# Minibinder mutations against a NusG family protein

The target was a transcription termination/antitermination NusG family protein from Enterobacter agglomerans.

Target sequence: MERWYITHCQSKNLMRILKQATMLSSECYLPVETRITRRKDCGGTRFSQKPLFPGYLFIRFDLEVIHPGKFTDINGIYYFLTTGEKLCVINDDIVNALKCVHNLRFEPSGNCVQCTNFSAALISSIQRIYTISGPLERQVELLKLLQSDDFLVRH

Starting binder: SREEAMEKIEELFDELEDILEEIEENGSEDLEDEAESVADEIIVLIKEQNFSADQKKGIKLRLQMIRKRFKKKKNSRKVVSRIERRIEKVIDEQ

The two are predicted to dock like this:
């Protein structure tokens, strides 16, 4: 069964890491914050993207199909986060809510039906994460979500 | 400001990881001294800024990520463990 997992990875060469990890997995997800600035010289708009959680990369794969070591053999992927001795499994709703809230904040038509499918508590927590300016503080909030049973979706 | 100090700490942690990787590749007392000097700069910022509880947790989290990256490495394992202990002690004393 495919699950979401999370890795600690280097901050450099992310496009290579994403490409290599995506060739082995069904999906990789790098959450970003999008910053919008105005150019003083011409009044135009500048967009830039920075990792929302620097050093973290989400990978979706099936442990019965591929061993986690295939990912950590990629130069720049260091290890998978664990809970005790087992890999930390990320609730699909957390990943989907991260994507949905990003779209709401940074796309004017930001119509994400999936945002209405999540608990108000989850959406509020994700929205709060996007307002935090410090990436280390955002990582702390992410780990709180990952450890909370309140956001679990039963099969 | 506290936010500027946190940004500097994040840069110093990136520098620390680069030095620890170089220690693993080349191993030298000079590189270990550089790593300890970077840790000293982080400690100074922590002492100057009276960071919030959440900021302190974030610093500890980054330290744990770095330690876990180098946990089983031959040349850098002891240096990173010592640096982690030094910085955590300062945080806990606040």
């Amino acid at each position: 069964m495919e699950r979401w997992y999370i890795t600690h990875c280097q901050s450099k060469n992310l496009m290579r890491i994403l490409k290599q990890a995506t060739m082995l997995s069904s999906e990789c997800y790098l959450p970003v914050e999008t910053r919008i600035t105005r150019r003083k010289d011409c009044g135009g708009t500048r967009f830039s993207q920075k990792p929302l959680f620097p050093g973290y990369l989400f990978i979706r794969f099936d442990l019965e199909v591929i061993h986690p070591g295939k990912f950590t053999d990629i130069n720049g992927i260091y290890y998978f986060l664990t809970t005790g001795e087992k890999l930390c499994v990320i609730n699909d709703d957390i990943v989907n809510a991260l994507k949905c809230v990003h779209n709401l904040r940074f796309e004017p038509s930001g119509n994400c039906v999936q945002c209405t499918n999540f608990s108000a508590a989850l959406i509020s927590s994700i929205q709060r994460i996007y307002t935090i300016s410090g990436p280390l503080e955002r990582q702390v909030e992410l780990l709180k979500l990952l450890q909370s049973d309140d956001f679990l979706v039963r099969h | 400001s506290r936010e500027e100090a946190m940004e500097k700490i994040e840069e110093l942690f990136d520098e620390l990881e680069d030095i620890l990787e170089e220690i693993e590749e080349n191993g030298s007392e000079d590189l270990e001294d550089e790593a300890e000097s970077v840790a000293d700069e982080i400690i100074v910022l922590i002492k100057e800024q009276n960071f919030s509880a959440d900021q302190k947790k974030g610093i500890k989290l980054r330290l744990q990520m770095i330690r876990k990256r180098f946990k089983k490495k031959k040349n850098s394992r002891k240096v990173v463990s010592r640096i982690e202990r030094r910085i955590e002690k300062v945080i806990d004393e606040q």

All structures and outcomes here were computed rather than measured.

## E17L and D18W

In the binder's first helix, E17 grazed target H8 and Y78, while D18 formed a salt bridge with target K12. With E17L and D18W included, the binder was predicted to fall far below the starting design, which remained the incumbent. No reliable pose emerged. Trading a charge pair for bulky hydrophobic groups may have been costly.

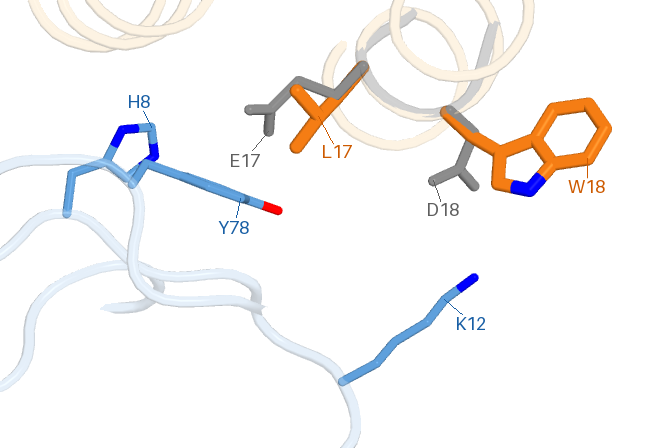
E17L and D18W overlaid on the earlier pose near target H8, K12 and Y78, with old side chains gray, new ones orange and target residues blue. These views use one predicted model apiece and draw its polar contacts as dashes; the discussion ignores those that don't recur across predictions.

## E10D and R69S

Binder E10, in helix 1, rested on target P135 and L136, and R69, in helix 3, hydrogen-bonded to target Y78. The mutant's predicted affinity came out about even, so the incumbent stayed. D10 reached only P135, while S69 lay against target Y78 and Y79. Binder E21 picked up a hydrogen bond to Y78, perhaps compensating for the arginine.

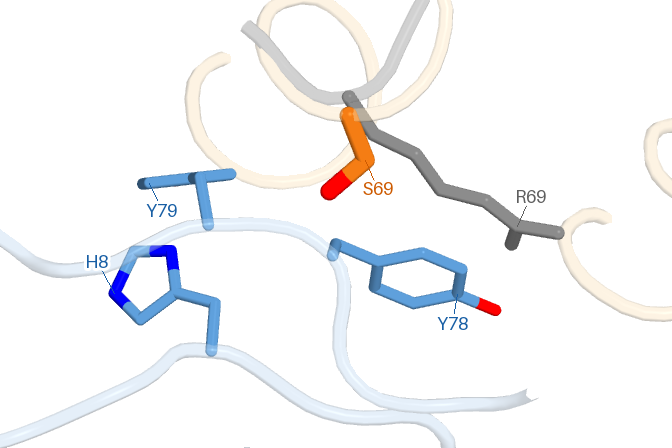
R69S beside target H8, Y78 and Y79.

## L61I and K68V

On binder helix 3, L61 nestled against target Q139, V140 and L143, and K68 leaned on target Y79. These mutations yielded a binder predicted to grip far less firmly than the incumbent, with no dependable pose. Both new residues branch at the beta carbon, which suits helices less well and may have spoiled the fit.

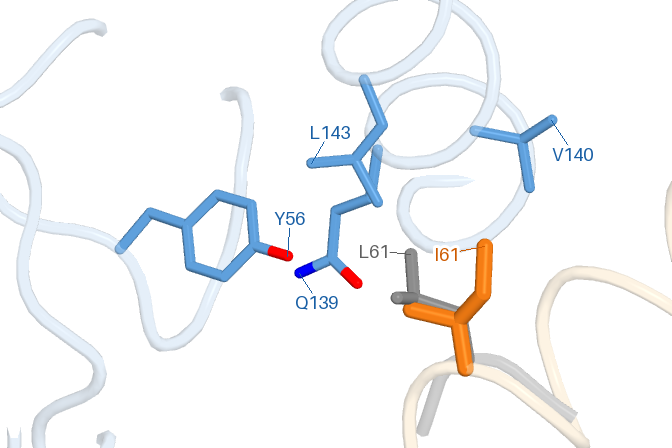
L61I among target Y56, Q139, V140 and L143.

## E17Q, K57F and K68A

Binder E17 skimmed target H8 and Y78, K57 sat near the like-charged target K144, and K68 touched target Y79. Per the model, binding moved sharply downward from the incumbent. The complex was too uncertain to interpret, though alanine probably lacked the reach to cover Y79.

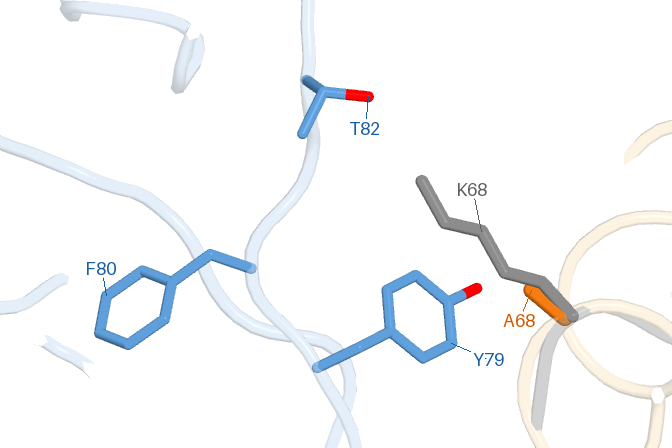
K68A overlaid on the earlier pose near target Y79, F80 and T82.

## M65T and R69W

Binder M65 lay against H8 and Y56 on the target's strands, one helical turn from R69 and its bond to target Y78. The pair produced much weaker predicted binding than the incumbent, and no convincing pose. Threonine may have been too short, tryptophan too large, or both.

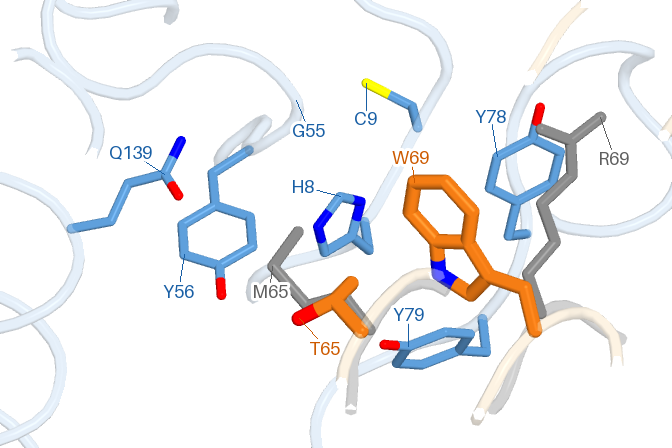
M65T and R69W near target H8, Y56, Y78 and Y79.

## G58L and R69W

Binder G58, in helix 3, only brushed target L136 and V140, while R69 engaged target Y78. Carrying G58L and R69W, the binder was expected to trail the incumbent badly. Its placement was again uncertain. The repeat cast suspicion on tryptophan, although leucine could also have crowded a gap that suited glycine.

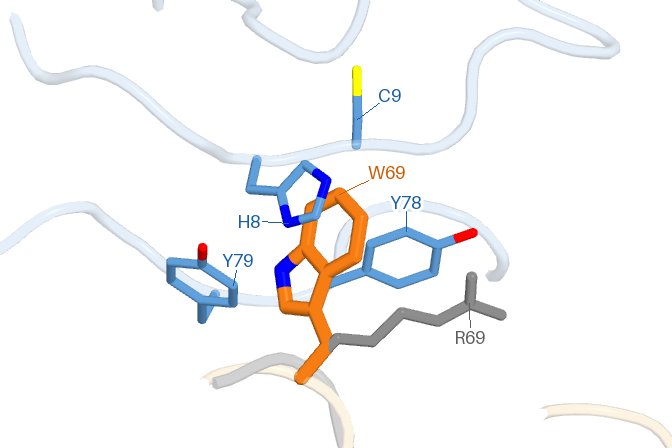
R69W overlaid on the earlier pose near target H8, Y78 and Y79.

## M65H and K68Q

Binder M65 covered target H8 and Y56, and K68 covered target Y79. Predicted affinity came out ahead, making this mutant the incumbent. H65 preserved methionine's packing and added hydrogen bonds to target Y56 and Y79, while Q68 stayed against Y79. A polar ring plausibly suited tyrosines, which offer both flat faces and hydroxyl groups, but neither mutation was tested alone.

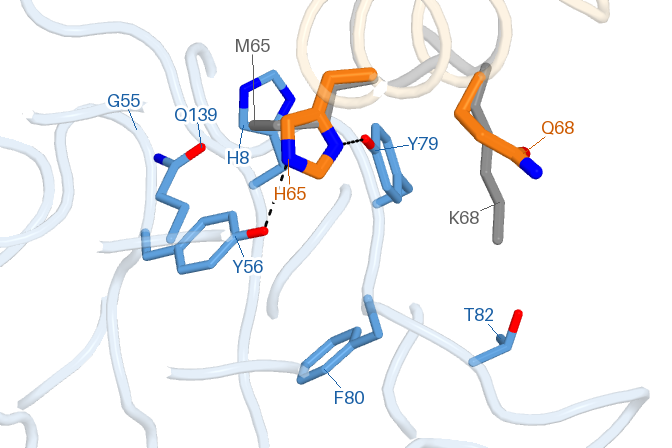
M65H and K68Q near target H8, Y56 and Y79.

## E17N, D54Y and R69I

Binder E17 just reached target H8, and R69 still bonded to target Y78. Early in helix 3, D54 paired with target K144 but also sat near the like-charged target E141. The mutant was modelled as gripping more firmly, and all three mutations were carried forward.

Y54 spread over target E137, V140 and E141, hydrogen-bonding to E141 and the backbone of E137. N17 bonded to Y78 and I69 packed against it, while binder H65 lost its bond to target Y79. Replacing an acid with a packing residue beside target glutamates may have helped, though the credit could not be divided.

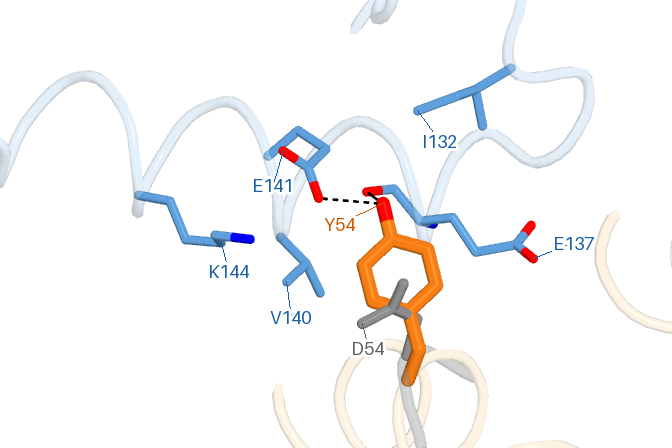
D54Y near target E137, V140, E141 and K144.

## E21Q, R67K and K72Y

Binder E21, in helix 1, hydrogen-bonded to target Q10 and Y78. Neither R67 in helix 3 nor K72 in the following loop had a lasting target contact. Computed binding dropped far below the incumbent's, leaving no trustworthy pose. Neutral glutamine is a weaker hydrogen-bond acceptor than glutamate, which offered one possible explanation.

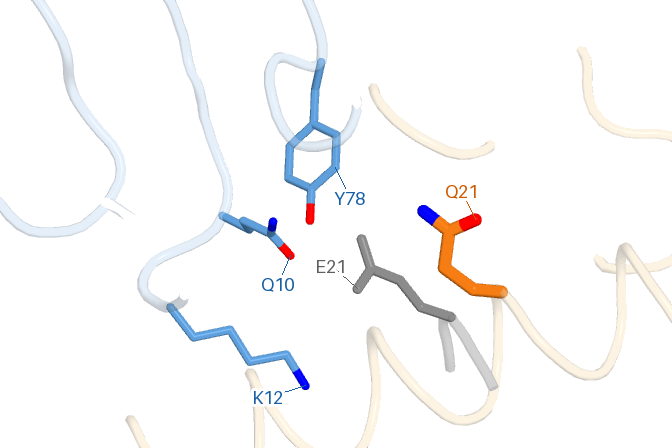
E21Q beside target Q10, K12 and Y78.

## I19V and K72Y

Neither binder I19, in helix 1, nor K72 touched the target consistently. The mutations produced far weaker predicted binding than the incumbent. The new residues also stayed clear, and only the contact between binder M6 and target E137 disappeared. The contacts did not explain so large a drop.

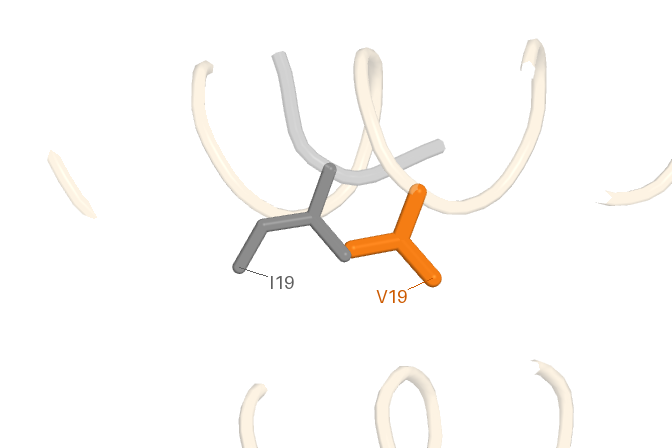
I19V, with no target residue close enough to draw.

## E7Y, Q55S and I59V

Binder E7, in helix 1, grazed target R35, S133 and P135. In helix 3, Q55 hydrogen-bonded to target E137 and I59 brushed target L136. With these mutations, the binder was predicted to underperform the incumbent.

Y7 bonded to target E33 and R138 and rested on target K50 and P135, while S55 and V59 kept their predecessors' contacts. However, binder E21 lost its bonds to target Q10 and Y78, and binder E10 left P135. The new contacts may have come at the expense of helix 1's established ones.

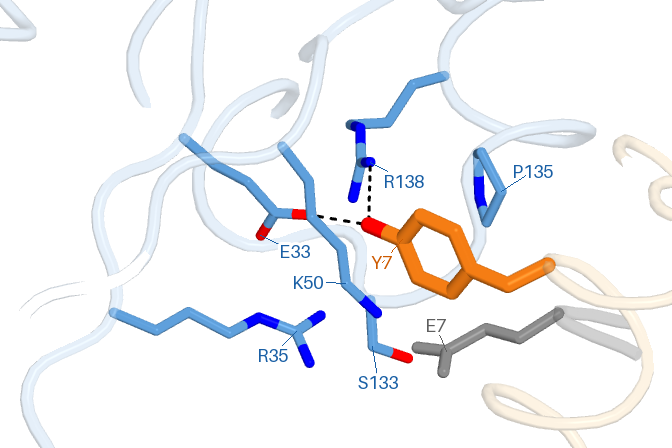
E7Y near target E33, K50, P135 and R138.

## E21Q and K72Y

Binder E21 bonded to target Q10 and Y78, while K72 had no regular partner. Predicted affinity came out far behind the incumbent's, without a credible pose. R67K was therefore unnecessary for the earlier decline, but these two mutations remained entangled.

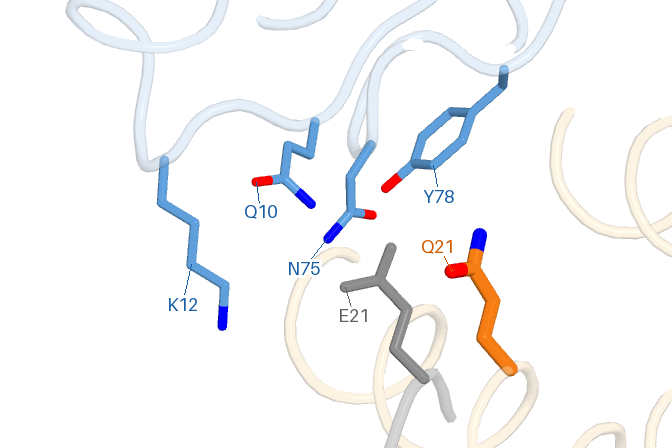
E21Q near target Q10, K12, N75 and Y78.

## E7T and I59S

Binder E7 lightly touched target R35, S133 and P135, and I59 skimmed target L136. The mutant was predicted to hold on far less firmly than the incumbent, and no pose was well supported. Such marginal contacts explained little; serine may instead have weakened the binder's own hydrophobic packing.

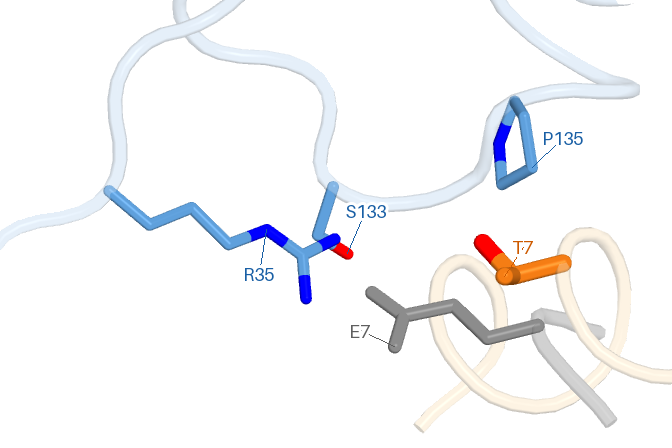
E7T overlaid on the earlier pose near target R35, S133 and P135.

## E3D and Y54I

Binder E3, near the start of helix 1, grazed target S133. Y54 covered target E137, V140 and E141, with hydrogen bonds to both glutamates. Per the model, binding moved sharply upward, and the mutant became the incumbent.

I54 covered the same residues without hydrogen bonds, and binder I69 gained contact with target H8. Binder D3 and E10 now sat near target E137, normally an unfavorable charge arrangement. Compact hydrophobic packing at position 54 seemed the likelier benefit, although E3D could have contributed.

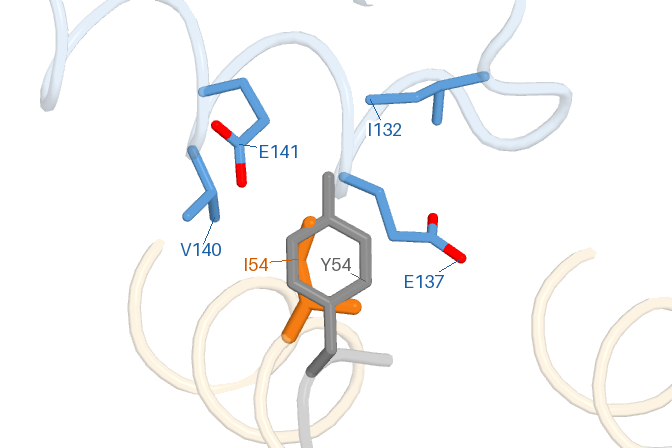
Y54I near target I132, E137, V140 and E141.

## E21Q and I54Y

Binder E21 now hydrogen-bonded only to target Y78, and I54 lay on target E137, V140 and E141. The pair produced much weaker modelled binding than the incumbent. Y54 recovered its hydrogen bonds, but Q21 scarcely reached Y78 and binder I69 left target H8. Tyrosine's bonds evidently did not offset the losses, and E21Q looked suspect even without K72Y.

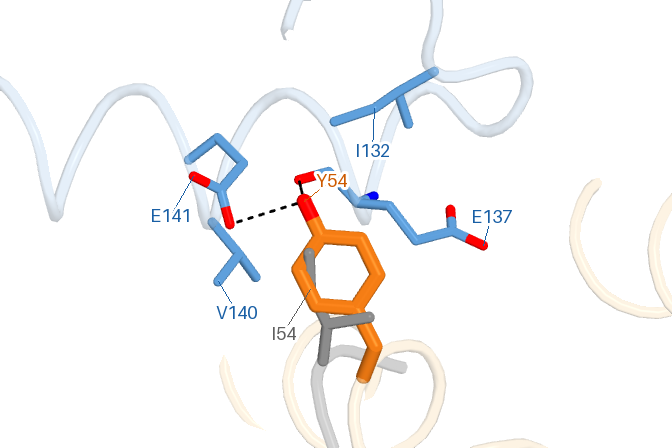
I54Y near target I132, E137, V140 and E141.

## D3E, L61I and K72Y

Binder D3 sat near target E137, L61 contacted target Q139, V140 and L143, and K72 had no steady partner. With these mutations, the binder was expected to lag far behind the incumbent. E3 returned to grazing target S133, Y72 found no lasting contact, and I61 lost Q139. Isoleucine's shape may have fitted less well, consistent with the earlier L61I mutant, but the other mutations clouded that reading.

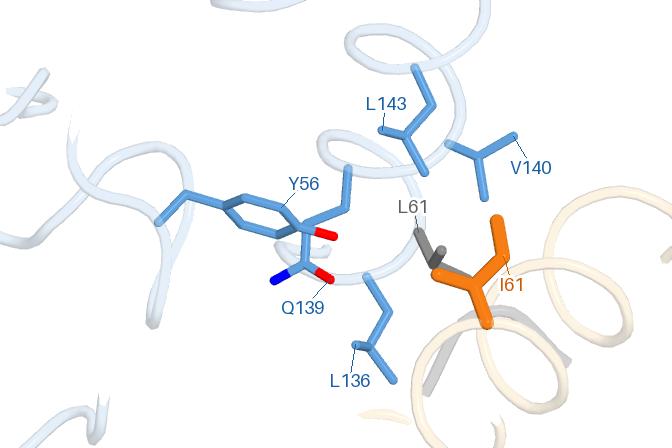
L61I near target L136, Q139, V140 and L143.

## E21Q, I54Y and K72Y

Binder E21 bonded to target Y78, I54 covered target E137, V140 and E141, and K72 made no persistent contact. Predicted affinity came out far behind the incumbent's. E21Q and I54Y had retained a pose, whereas adding K72Y left none that could be trusted. That suggested a cost of its own, which the contacts did not explain.

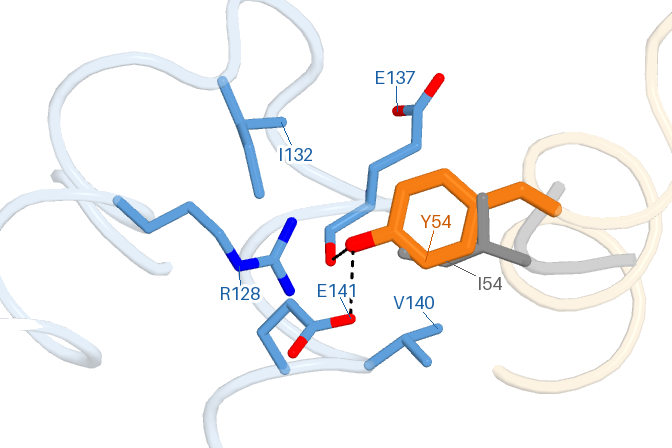
I54Y near target R128, E137, V140 and E141.

## What the predictions favor

The best design carried E3D, E17N, D54I, M65H, K68Q and R69I. It had a confidently modelled interface and far stronger predicted binding than the start.

Final binder: SRDEAMEKIEELFDELNDILEEIEENGSEDLEDEAESVADEIIVLIKEQNFSAIQKKGIKLRLQHIRQIFKKKKNSRKVVSRIERRIEKVIDEQ

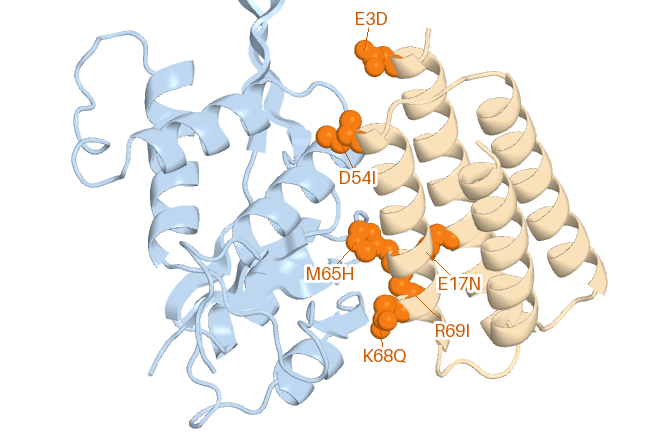
The final complex, with the target pale blue, the binder pale orange and side chains differing from the start as orange spheres.

Along the target helix spanning P135 to L143, the predictions favored hydrophobic packing. That meant a compact nonpolar residue such as isoleucine at binder position 54, with L61 against target Q139, V140 and L143. Binder M6, E10 and R62 covered target L136.

On the target's aromatic strand residues, they favored packing mixed with hydrogen bonds. The preferred binder had a polar ring, H65, against target H8 and Y56, a long uncharged Q68 on target Y79, and a moderately sized I69 across target H8, Y78 and Y79. Binder E21 supplied a carboxylate for the Y78 hydroxyl.

The predictions argued against E21Q, L61I, R69W and K72Y, each of which appeared only in mutants that fared far worse, and more tentatively against shortening position 68 to alanine or valine. Every mutation came with others, so these preferences remained inferences.